The starting design is a nanobody that sits against a helical face of a DUF7768 domain-containing protein from Campylobacter and reaches into the neighbouring loops. All the structures and outcomes here are computed, and none has been checked by experiment.

The target sequence is: MAKLVFVSTPYASIKCKDRDKNYIAKNIALEACHQVRLNGYEPISPVLAWMDVYSELEREKVMKNCEELMRACRYYYFYPCEFSQNSKGMAYERKIARELGVTELKFSIFD

The starting nanobody is: QVQLQESGGGLVQPGGSLRLSCAASGTTFRMRFTGWYRQAPGKERELVASINLLDALYYAESVEGRFTISRDNVKNTLYLQMNSLKPEDTAMYYCRDFIRGSWGQGTQVTVSS

Predicted structure:
Amino acid sequence: MAKLVFVSTPYASIKCKDRDKNYIAKNIALEACHQVRLNGYEPISPVLAWMDVYSELEREKVMKNCEELMRACRYYYFYPCEFSQNSKGMAYERKIARELGVTELKFSIFD
Amino acid sequence: QVQLQESGGGLVQPGGSLRLSCAASGTTFRMRFTGWYRQAPGKERELVASINLLDALYYAESVEGRFTISRDNVKNTLYLQMNSLKPEDTAMYYCRDFIRGSWGQGTQVTVSS
Repeated sequence: MAKLVFVSTPYASIKCKDRDKNYIAKNIALEACHQVRLNGYEPISPVLAWMDVYSELEREKVMKNCEELMRACRYYYFYPCEFSQNSKGMAYERKIARELGVTELKFSIFD
Repeated sequence: QVQLQESGGGLVQPGGSLRLSCAASGTTFRMRFTGWYRQAPGKERELVASINLLDALYYAESVEGRFTISRDNVKNTLYLQMNSLKPEDTAMYYCRDFIRGSWGQGTQVTVSS
């Protein structure tokens, strides 16, 4: 059974200098993907896939890509970190997942 | 609630060494994406070194080759070994957990002749 999981992590809501933002965003995405793997699922992260591929001016293309990716995933994972609460991108991804009937996975990140 | 506590700062002569520690308390968690920042008087905090969940290391150019970050997962403690210290390394040093956004209170490092 395919266990592909859309891994939703923050990017724009990370409050810091631009150089550190990309570095922090990538490593949060890596951590979230690690949690998905530890729980027996297969992660796919839009941040890791497209952050260095598309510019800010190509935001609509990335949003379309995220919707297409969500259609291909059985699950999605909203990663609960400091920056997630105010992330407009993560909120949009959750909305798309609900519209498409994609199941949200929740893991404890304590331990 | 997670609390981070730095220690190991002090006054040292140029060329000297110090080892900083950052211990986590309050609840059990692993430091998977963590690092050290520093803030000199009148300057913004800057990232000095970090280590991610896969033990990949990052160093600021100004400290590479002189500082070594490491992690002891058994003690849940982050370290920064600082060698060949220079006056420009004088700053308050802070430990950070990037996942929860937690900061320690800081430990002062002063390098003066």

Numbering runs sequentially along each chain, without an antibody scheme. In the binder's CDR1, Phe33 lies across the target's Tyr23, Ile24 and Asn27, while Arg32 forms a salt bridge with its Glu31. CDR2 follows the same face from Tyr23 to His34. CDR3 sets Phe98 against the target's Ile24 and Ile99 among its Ile28, Glu31 and Tyr79. From the framework, Glu44 pairs with the target's Lys17. This design is the current lead as the trials begin.

The first trial changes tyrosine 58 to phenylalanine and arginine 100 to aspartate, and the flag is for no real change in predicted affinity. In CDR2, Phe58 rests against the target's Tyr23 just as the tyrosine did. In CDR3, Asp100 gives up the arginine's contact with the target's Phe110 and only grazes Glu82, while the binder's Arg96 gains a hydrogen bond to the backbone of the target's Lys15. Neither replacement is kept.

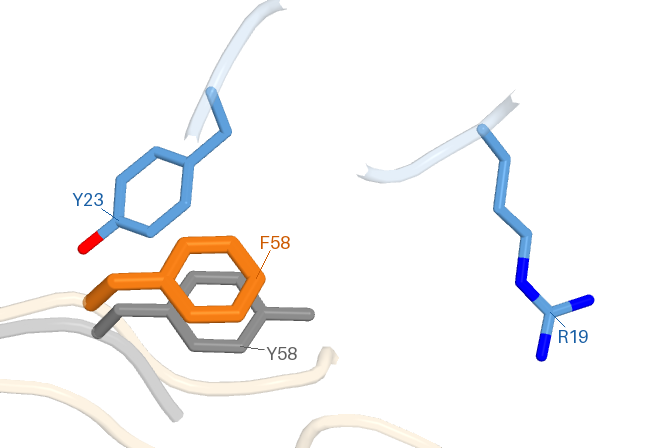
Tyrosine 58 to phenylalanine near the target's Arg19 and Tyr23, with the old side chain gray, the new one orange and target residues blue. Here and below, any dashes link polar atoms that lie close in one sampled model; the text counts only contacts that most of the models share.

If tyrosine 58 to phenylalanine is paired instead with arginine 96 to methionine, the predicted verdict is no change. Phe58 again holds the target's Tyr23, so the hydroxyl looks dispensable. Arg96, in CDR3, only brushed the target's Ile24, Glu82 and Phe83, and methionine makes no lasting contact, so there was probably little to lose. The current lead stays.

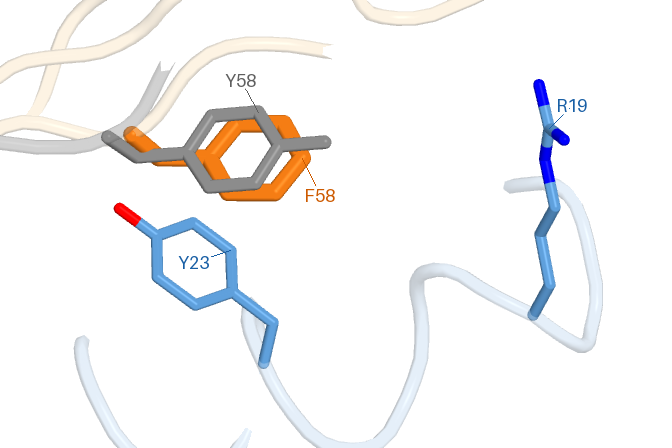
Tyrosine 58 to phenylalanine beside the target's Arg19 and Tyr23.

Against the current lead, the variant with asparagine 52 to isoleucine and isoleucine 99 to threonine loses heavily on predicted affinity. It has no reliable placement, so only the old contacts can guide us. Asn52 in CDR2 hydrogen-bonded to the target's Asn27, which an isoleucine side chain cannot do, and threonine offers less nonpolar surface where Ile99 met the target's Ile28 and Tyr79. Either could be responsible.

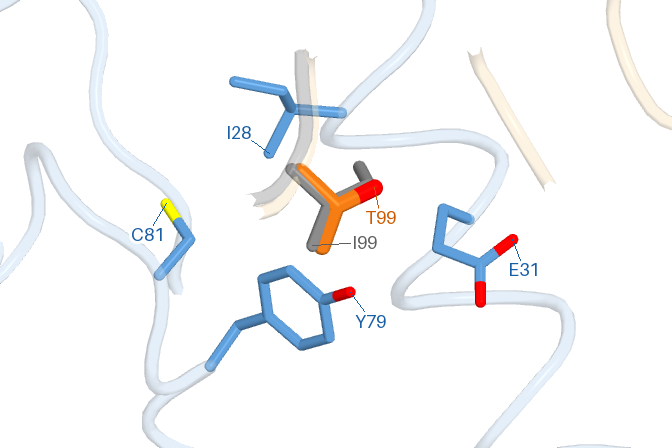
Isoleucine 99 to threonine, laid onto the earlier design's pose, with the target's Ile28, Glu31, Tyr79 and Cys81.

Changing serine 50 to aspartate leaves the nanobody a weaker binder in the model. This CDR2 position keeps its hydrogen bond to the target's Tyr23 and even adds a salt bridge to Arg19. However, the binder's Leu47 comes off Tyr23, and its Gly101 loses a backbone hydrogen bond to the target's Glu82. Perhaps accommodating and desolvating a carboxylate costs more than the ion pair returns.

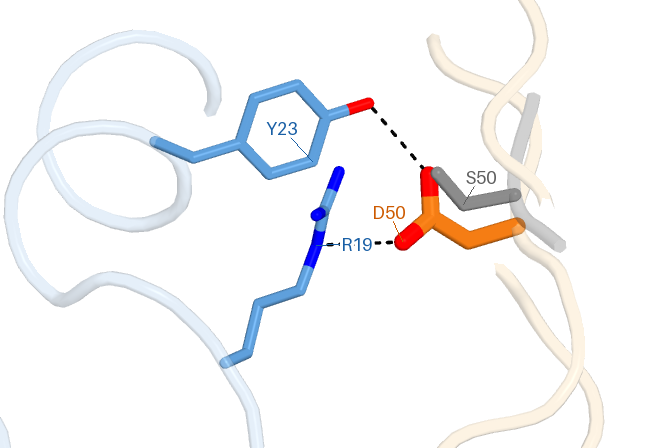
Serine 50 to aspartate with the target's Arg19 and Tyr23.

For phenylalanine 98 to aspartate with isoleucine 99 to leucine, the flag is for a large predicted loss of affinity. The model cannot settle on a binding mode. A charge in place of the ring that covered the target's Ile24 is a plausible cause, but leucine also branches differently from isoleucine, and the pair cannot be separated.

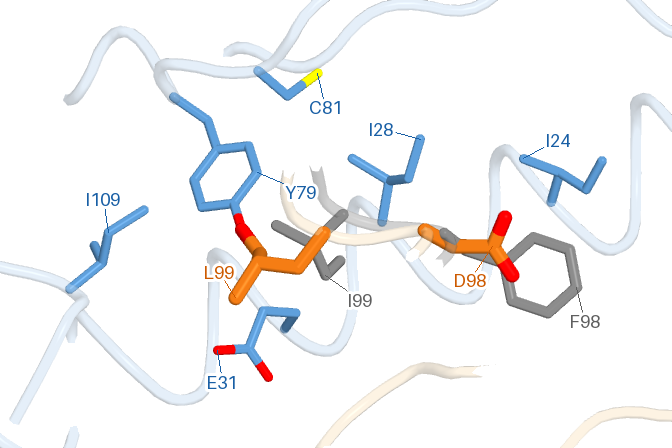
Phenylalanine 98 to aspartate and isoleucine 99 to leucine, with the target's Ile24, Ile28, Glu31, Tyr79, Cys81 and Ile109.

If phenylalanine 33 to valine is introduced, binding is expected to suffer. The ring spanned the target's Tyr23, Ile24 and Asn27, and without it the nanobody's position becomes uncertain. Valine is hydrophobic too, but presumably too short to bridge those residues.

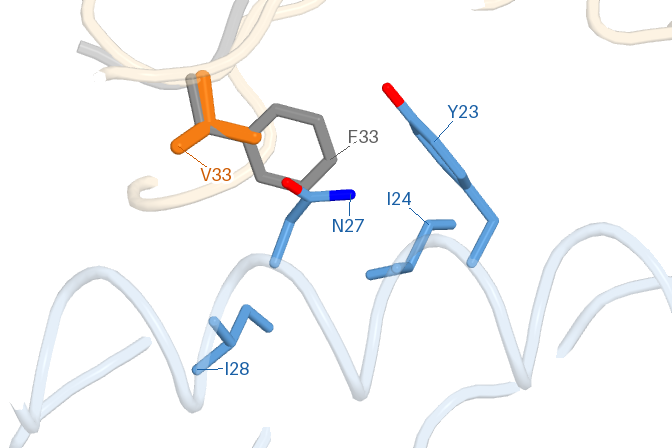
Phenylalanine 33 to valine with the target's Tyr23, Ile24, Asn27 and Ile28.

The variant with tyrosine 58 to threonine and isoleucine 99 to serine falls behind the current lead on computed affinity. Thr58 still touches the target's Tyr23 and now hydrogen-bonds to it. Ser99 finds a hydrogen bond to the target's Glu31 but abandons Ile28, Tyr79 and the backbone pairing with Glu82. More contact disappears at 99, making it the likelier cause, though this trial does not isolate it.

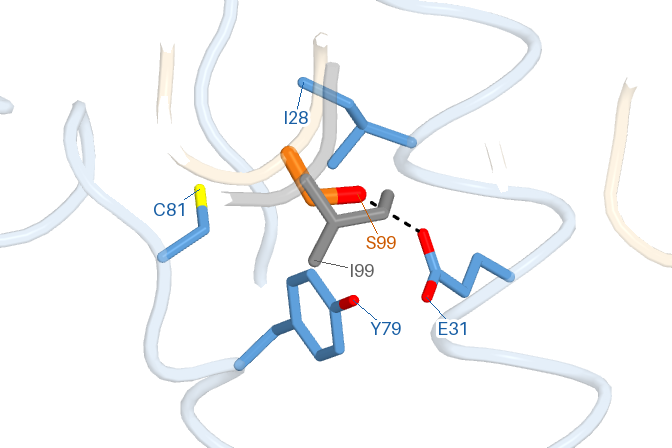
Isoleucine 99 to serine with the target's Ile28, Glu31, Tyr79 and Cys81.

Changing threonine 28 to glycine and leucine 53 to valine yields a predicted stronger binder. In CDR1, Thr28 only skimmed the target's Asp111, whereas Gly28 makes a backbone-to-backbone hydrogen bond with it. In CDR2, Val53 keeps the target's Glu31 and His34 but releases Leu30. Smaller side chains may let these loops seat more comfortably, although neither can take the credit alone. Both enter the current lead.

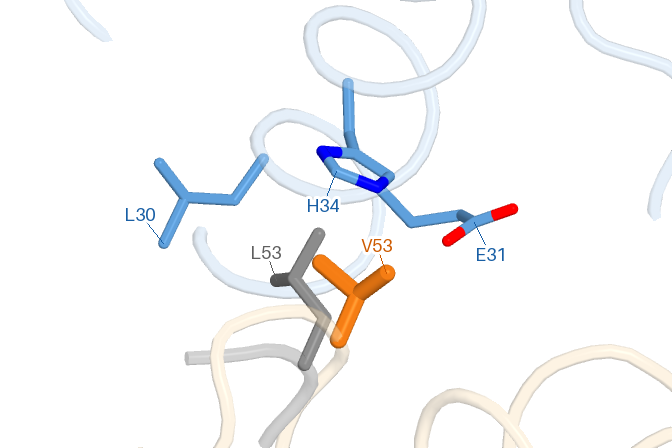
Leucine 53 to valine with the target's Leu30, Glu31 and His34.

Glycine 28 to valine is flagged as making little difference to predicted affinity. Valine trades the backbone hydrogen bond for side-chain contact with the target's Phe110 and Asp111, and the binder's Phe33 picks up the target's Ile28. The exchange seems even, suggesting that glycine is not essential, but Gly28 stays in the current lead.

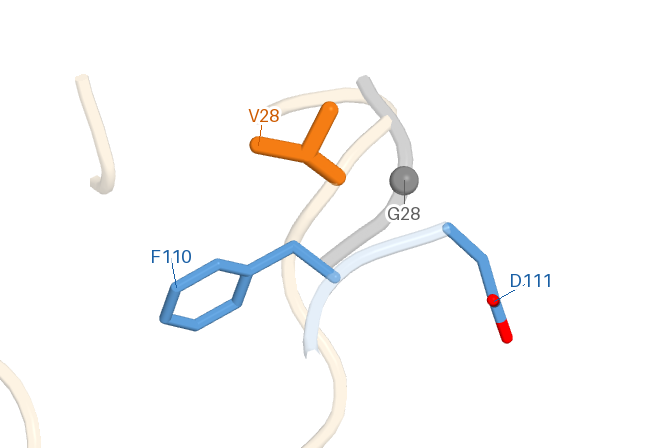
Glycine 28 to valine with the target's Phe110 and Asp111.

With glycine 101 to isoleucine, the predicted verdict is impaired binding. The new CDR3 side chain lies against the target's Glu82 and Phe83, but the backbone hydrogen bond to Glu82 goes. A β-branched residue may restrict a conformation that glycine adopts easily. That bond also vanished in the second trial without penalty, so its loss is unlikely to be the whole explanation.

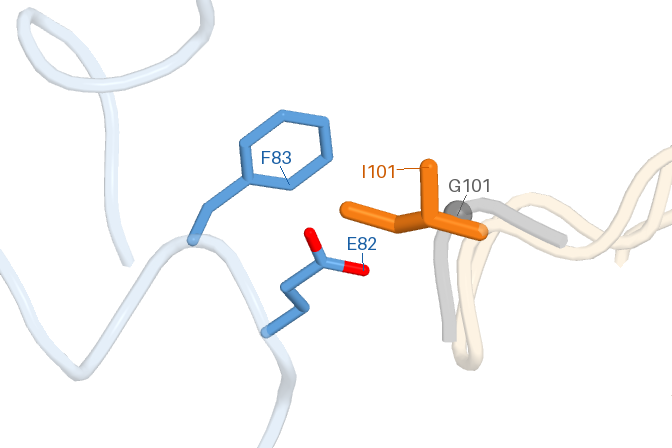
Glycine 101 to isoleucine with the target's Glu82 and Phe83.

Against the current lead, glycine 28 to threonine with leucine 54 to tyrosine wins on predicted affinity. The restored Thr28 touches the target's Asp111 and hydrogen-bonds to its backbone. In CDR2, Leu54 reached only the target's His34; Tyr54 hydrogen-bonds to it and also covers Leu30, which Val53 had released. Elsewhere the binder's Phe33 and Asn52 add contact with the target's Ile28 and Asn27 respectively, while Ile99 loses Glu31. A ring with a polar tip seems suited to a leucine beside a histidine, but the gain belongs to the pair, and both are carried forward.

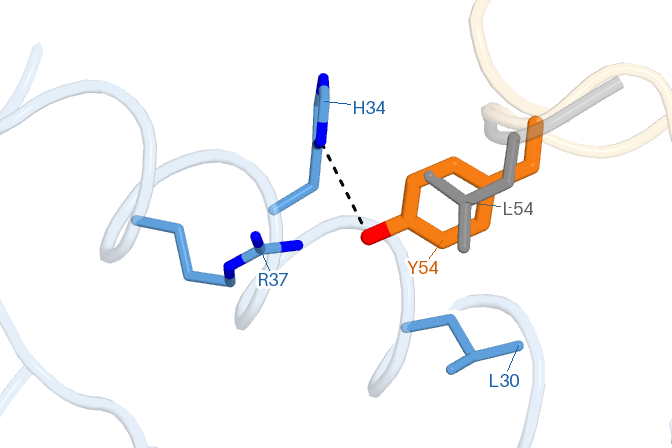
Leucine 54 to tyrosine with the target's Leu30, His34 and Arg37.

Changing tyrosine 58 to lysine leaves the nanobody about as good a binder, by prediction. Lysine still lies against the target's Tyr23, probably through its aliphatic stem, so this position seems not to need a ring. The current lead keeps Tyr58.

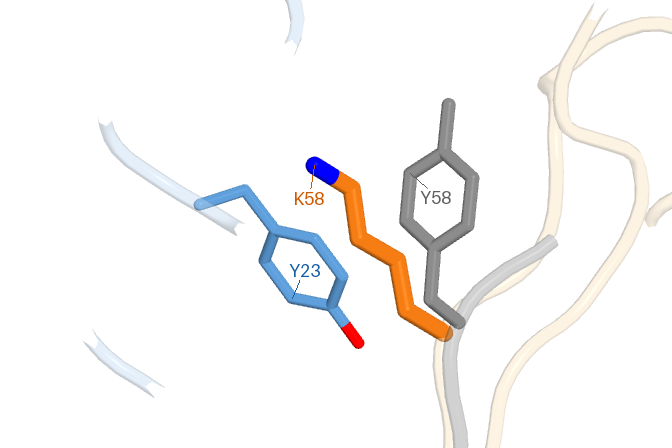
Tyrosine 58 to lysine beside the target's Tyr23.

Phenylalanine 98 to tyrosine draws a flag for a steep drop in predicted affinity. The ring still meets the target's Ile24. The binder's Arg32 loses the target's Ile109, and Ile99 exchanges Cys81 for Glu31, but these modest shifts hardly explain so large an effect. The hydroxyl may be poorly accommodated in nonpolar surroundings.

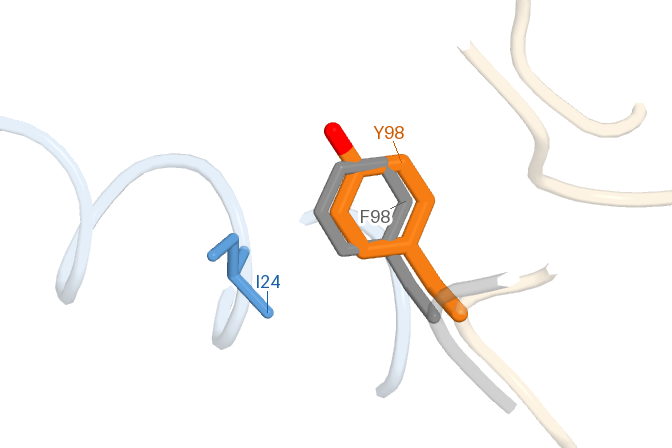
Phenylalanine 98 to tyrosine beside the target's Ile24.

If phenylalanine 29 to tyrosine and phenylalanine 33 to leucine are introduced together, binding is expected to be badly impaired. Phe29, in CDR1, rested against the target's Phe110, and tyrosine does not maintain that contact. Of the target's Tyr23, Ile24, Asn27 and Ile28, Leu33 retains only Asn27. That fits the earlier result with valine, though both replacements may contribute.

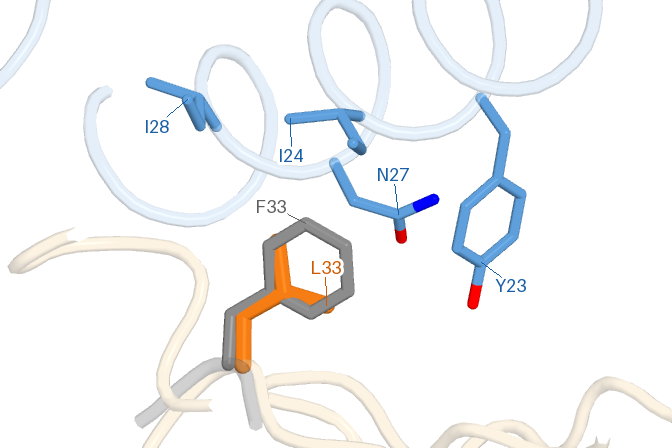
Phenylalanine 33 to leucine with the target's Tyr23, Ile24, Asn27 and Ile28.

The arginine 100 to serine variant beats the current lead on modelled affinity. Serine surrenders the target's Phe110 and only just reaches Glu82, so the contacts do not account for the gain. Aspartate did much the same in the first trial, in a different background and with a second replacement, and merely tied. Possibly it helps to shed a long side chain without putting a negative charge near Glu82. Ser100 joins the current lead.

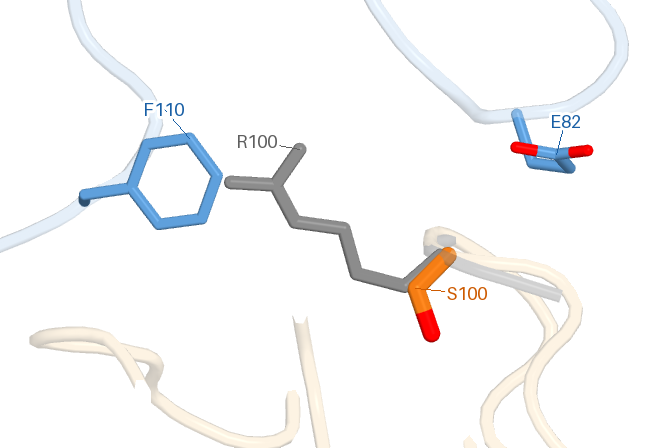
Arginine 100 to serine with the target's Glu82 and Phe110.

Changing phenylalanine 29 to glycine gives a predicted weaker binder. Its contact with the target's Phe110 disappears, and the binder's Arg32, Arg45 and Asn52 lose contacts with the target's Ile109, Lys17 and Asn27 respectively. The ring may help steady the nanobody beyond its own patch. Phe29 is retained.

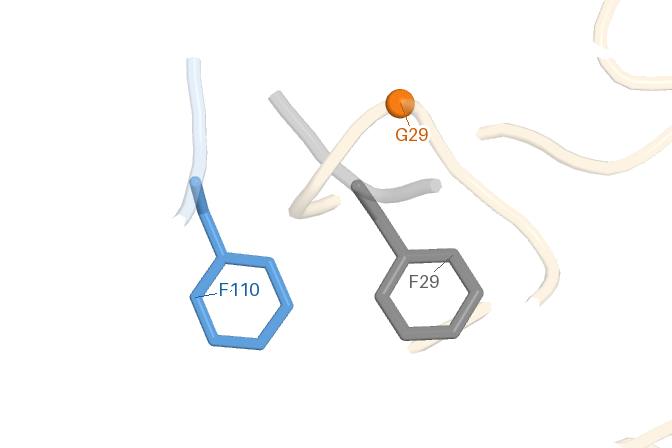
Phenylalanine 29 to glycine beside the target's Phe110.

The best design overall therefore carries leucine 53 to valine, leucine 54 to tyrosine and arginine 100 to serine, with position 28 back at threonine. It is predicted to bind far better than the start, and its interface is modelled with confidence.

Its sequence is: QVQLQESGGGLVQPGGSLRLSCAASGTTFRMRFTGWYRQAPGKERELVASINVYDALYYAESVEGRFTISRDNVKNTLYLQMNSLKPEDTAMYYCRDFISGSWGQGTQVTVSS

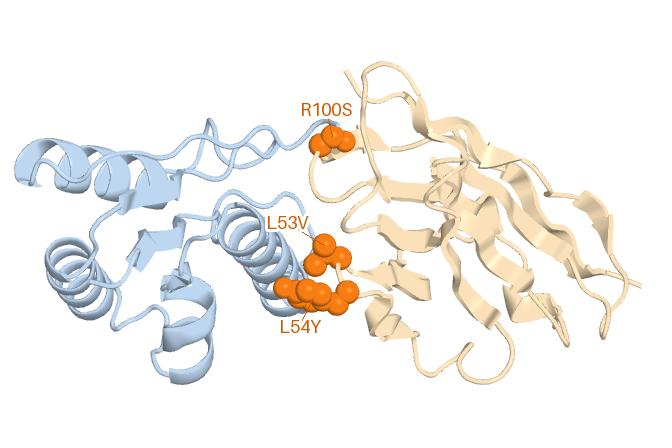
The final complex, with the target pale blue, the binder pale orange and side chains that differ from the start as orange spheres.

For this target, the predictions favor a core of binder phenylalanines: Phe33 across the target's Tyr23, Ile24, Asn27 and Ile28, Phe98 on its Ile24, and Phe29 on its Phe110. Ile99, beside the target's Tyr79 and Cys81, also looks worth keeping, since every variant replacing it lost ground, though always alongside another change. Around that core, the best design pairs Arg32, Glu44 and Arg30 with the target's Glu31, Lys17 and Asp111, and uses small neutral Ser50 and Asn52 to hydrogen-bond to its Tyr23 and Asn27. Compact Val53 and aromatic Tyr54 suit the area around the target's His34, and serine is preferred to arginine at binder position 100, while positions 28 and 58 tolerate variety. The predictions argue against shrinking the binder's rings at 29 or 33, adding a hydroxyl at 98, placing aspartate at 50 or putting branched bulk at 101, even where the replacement brings a new contact.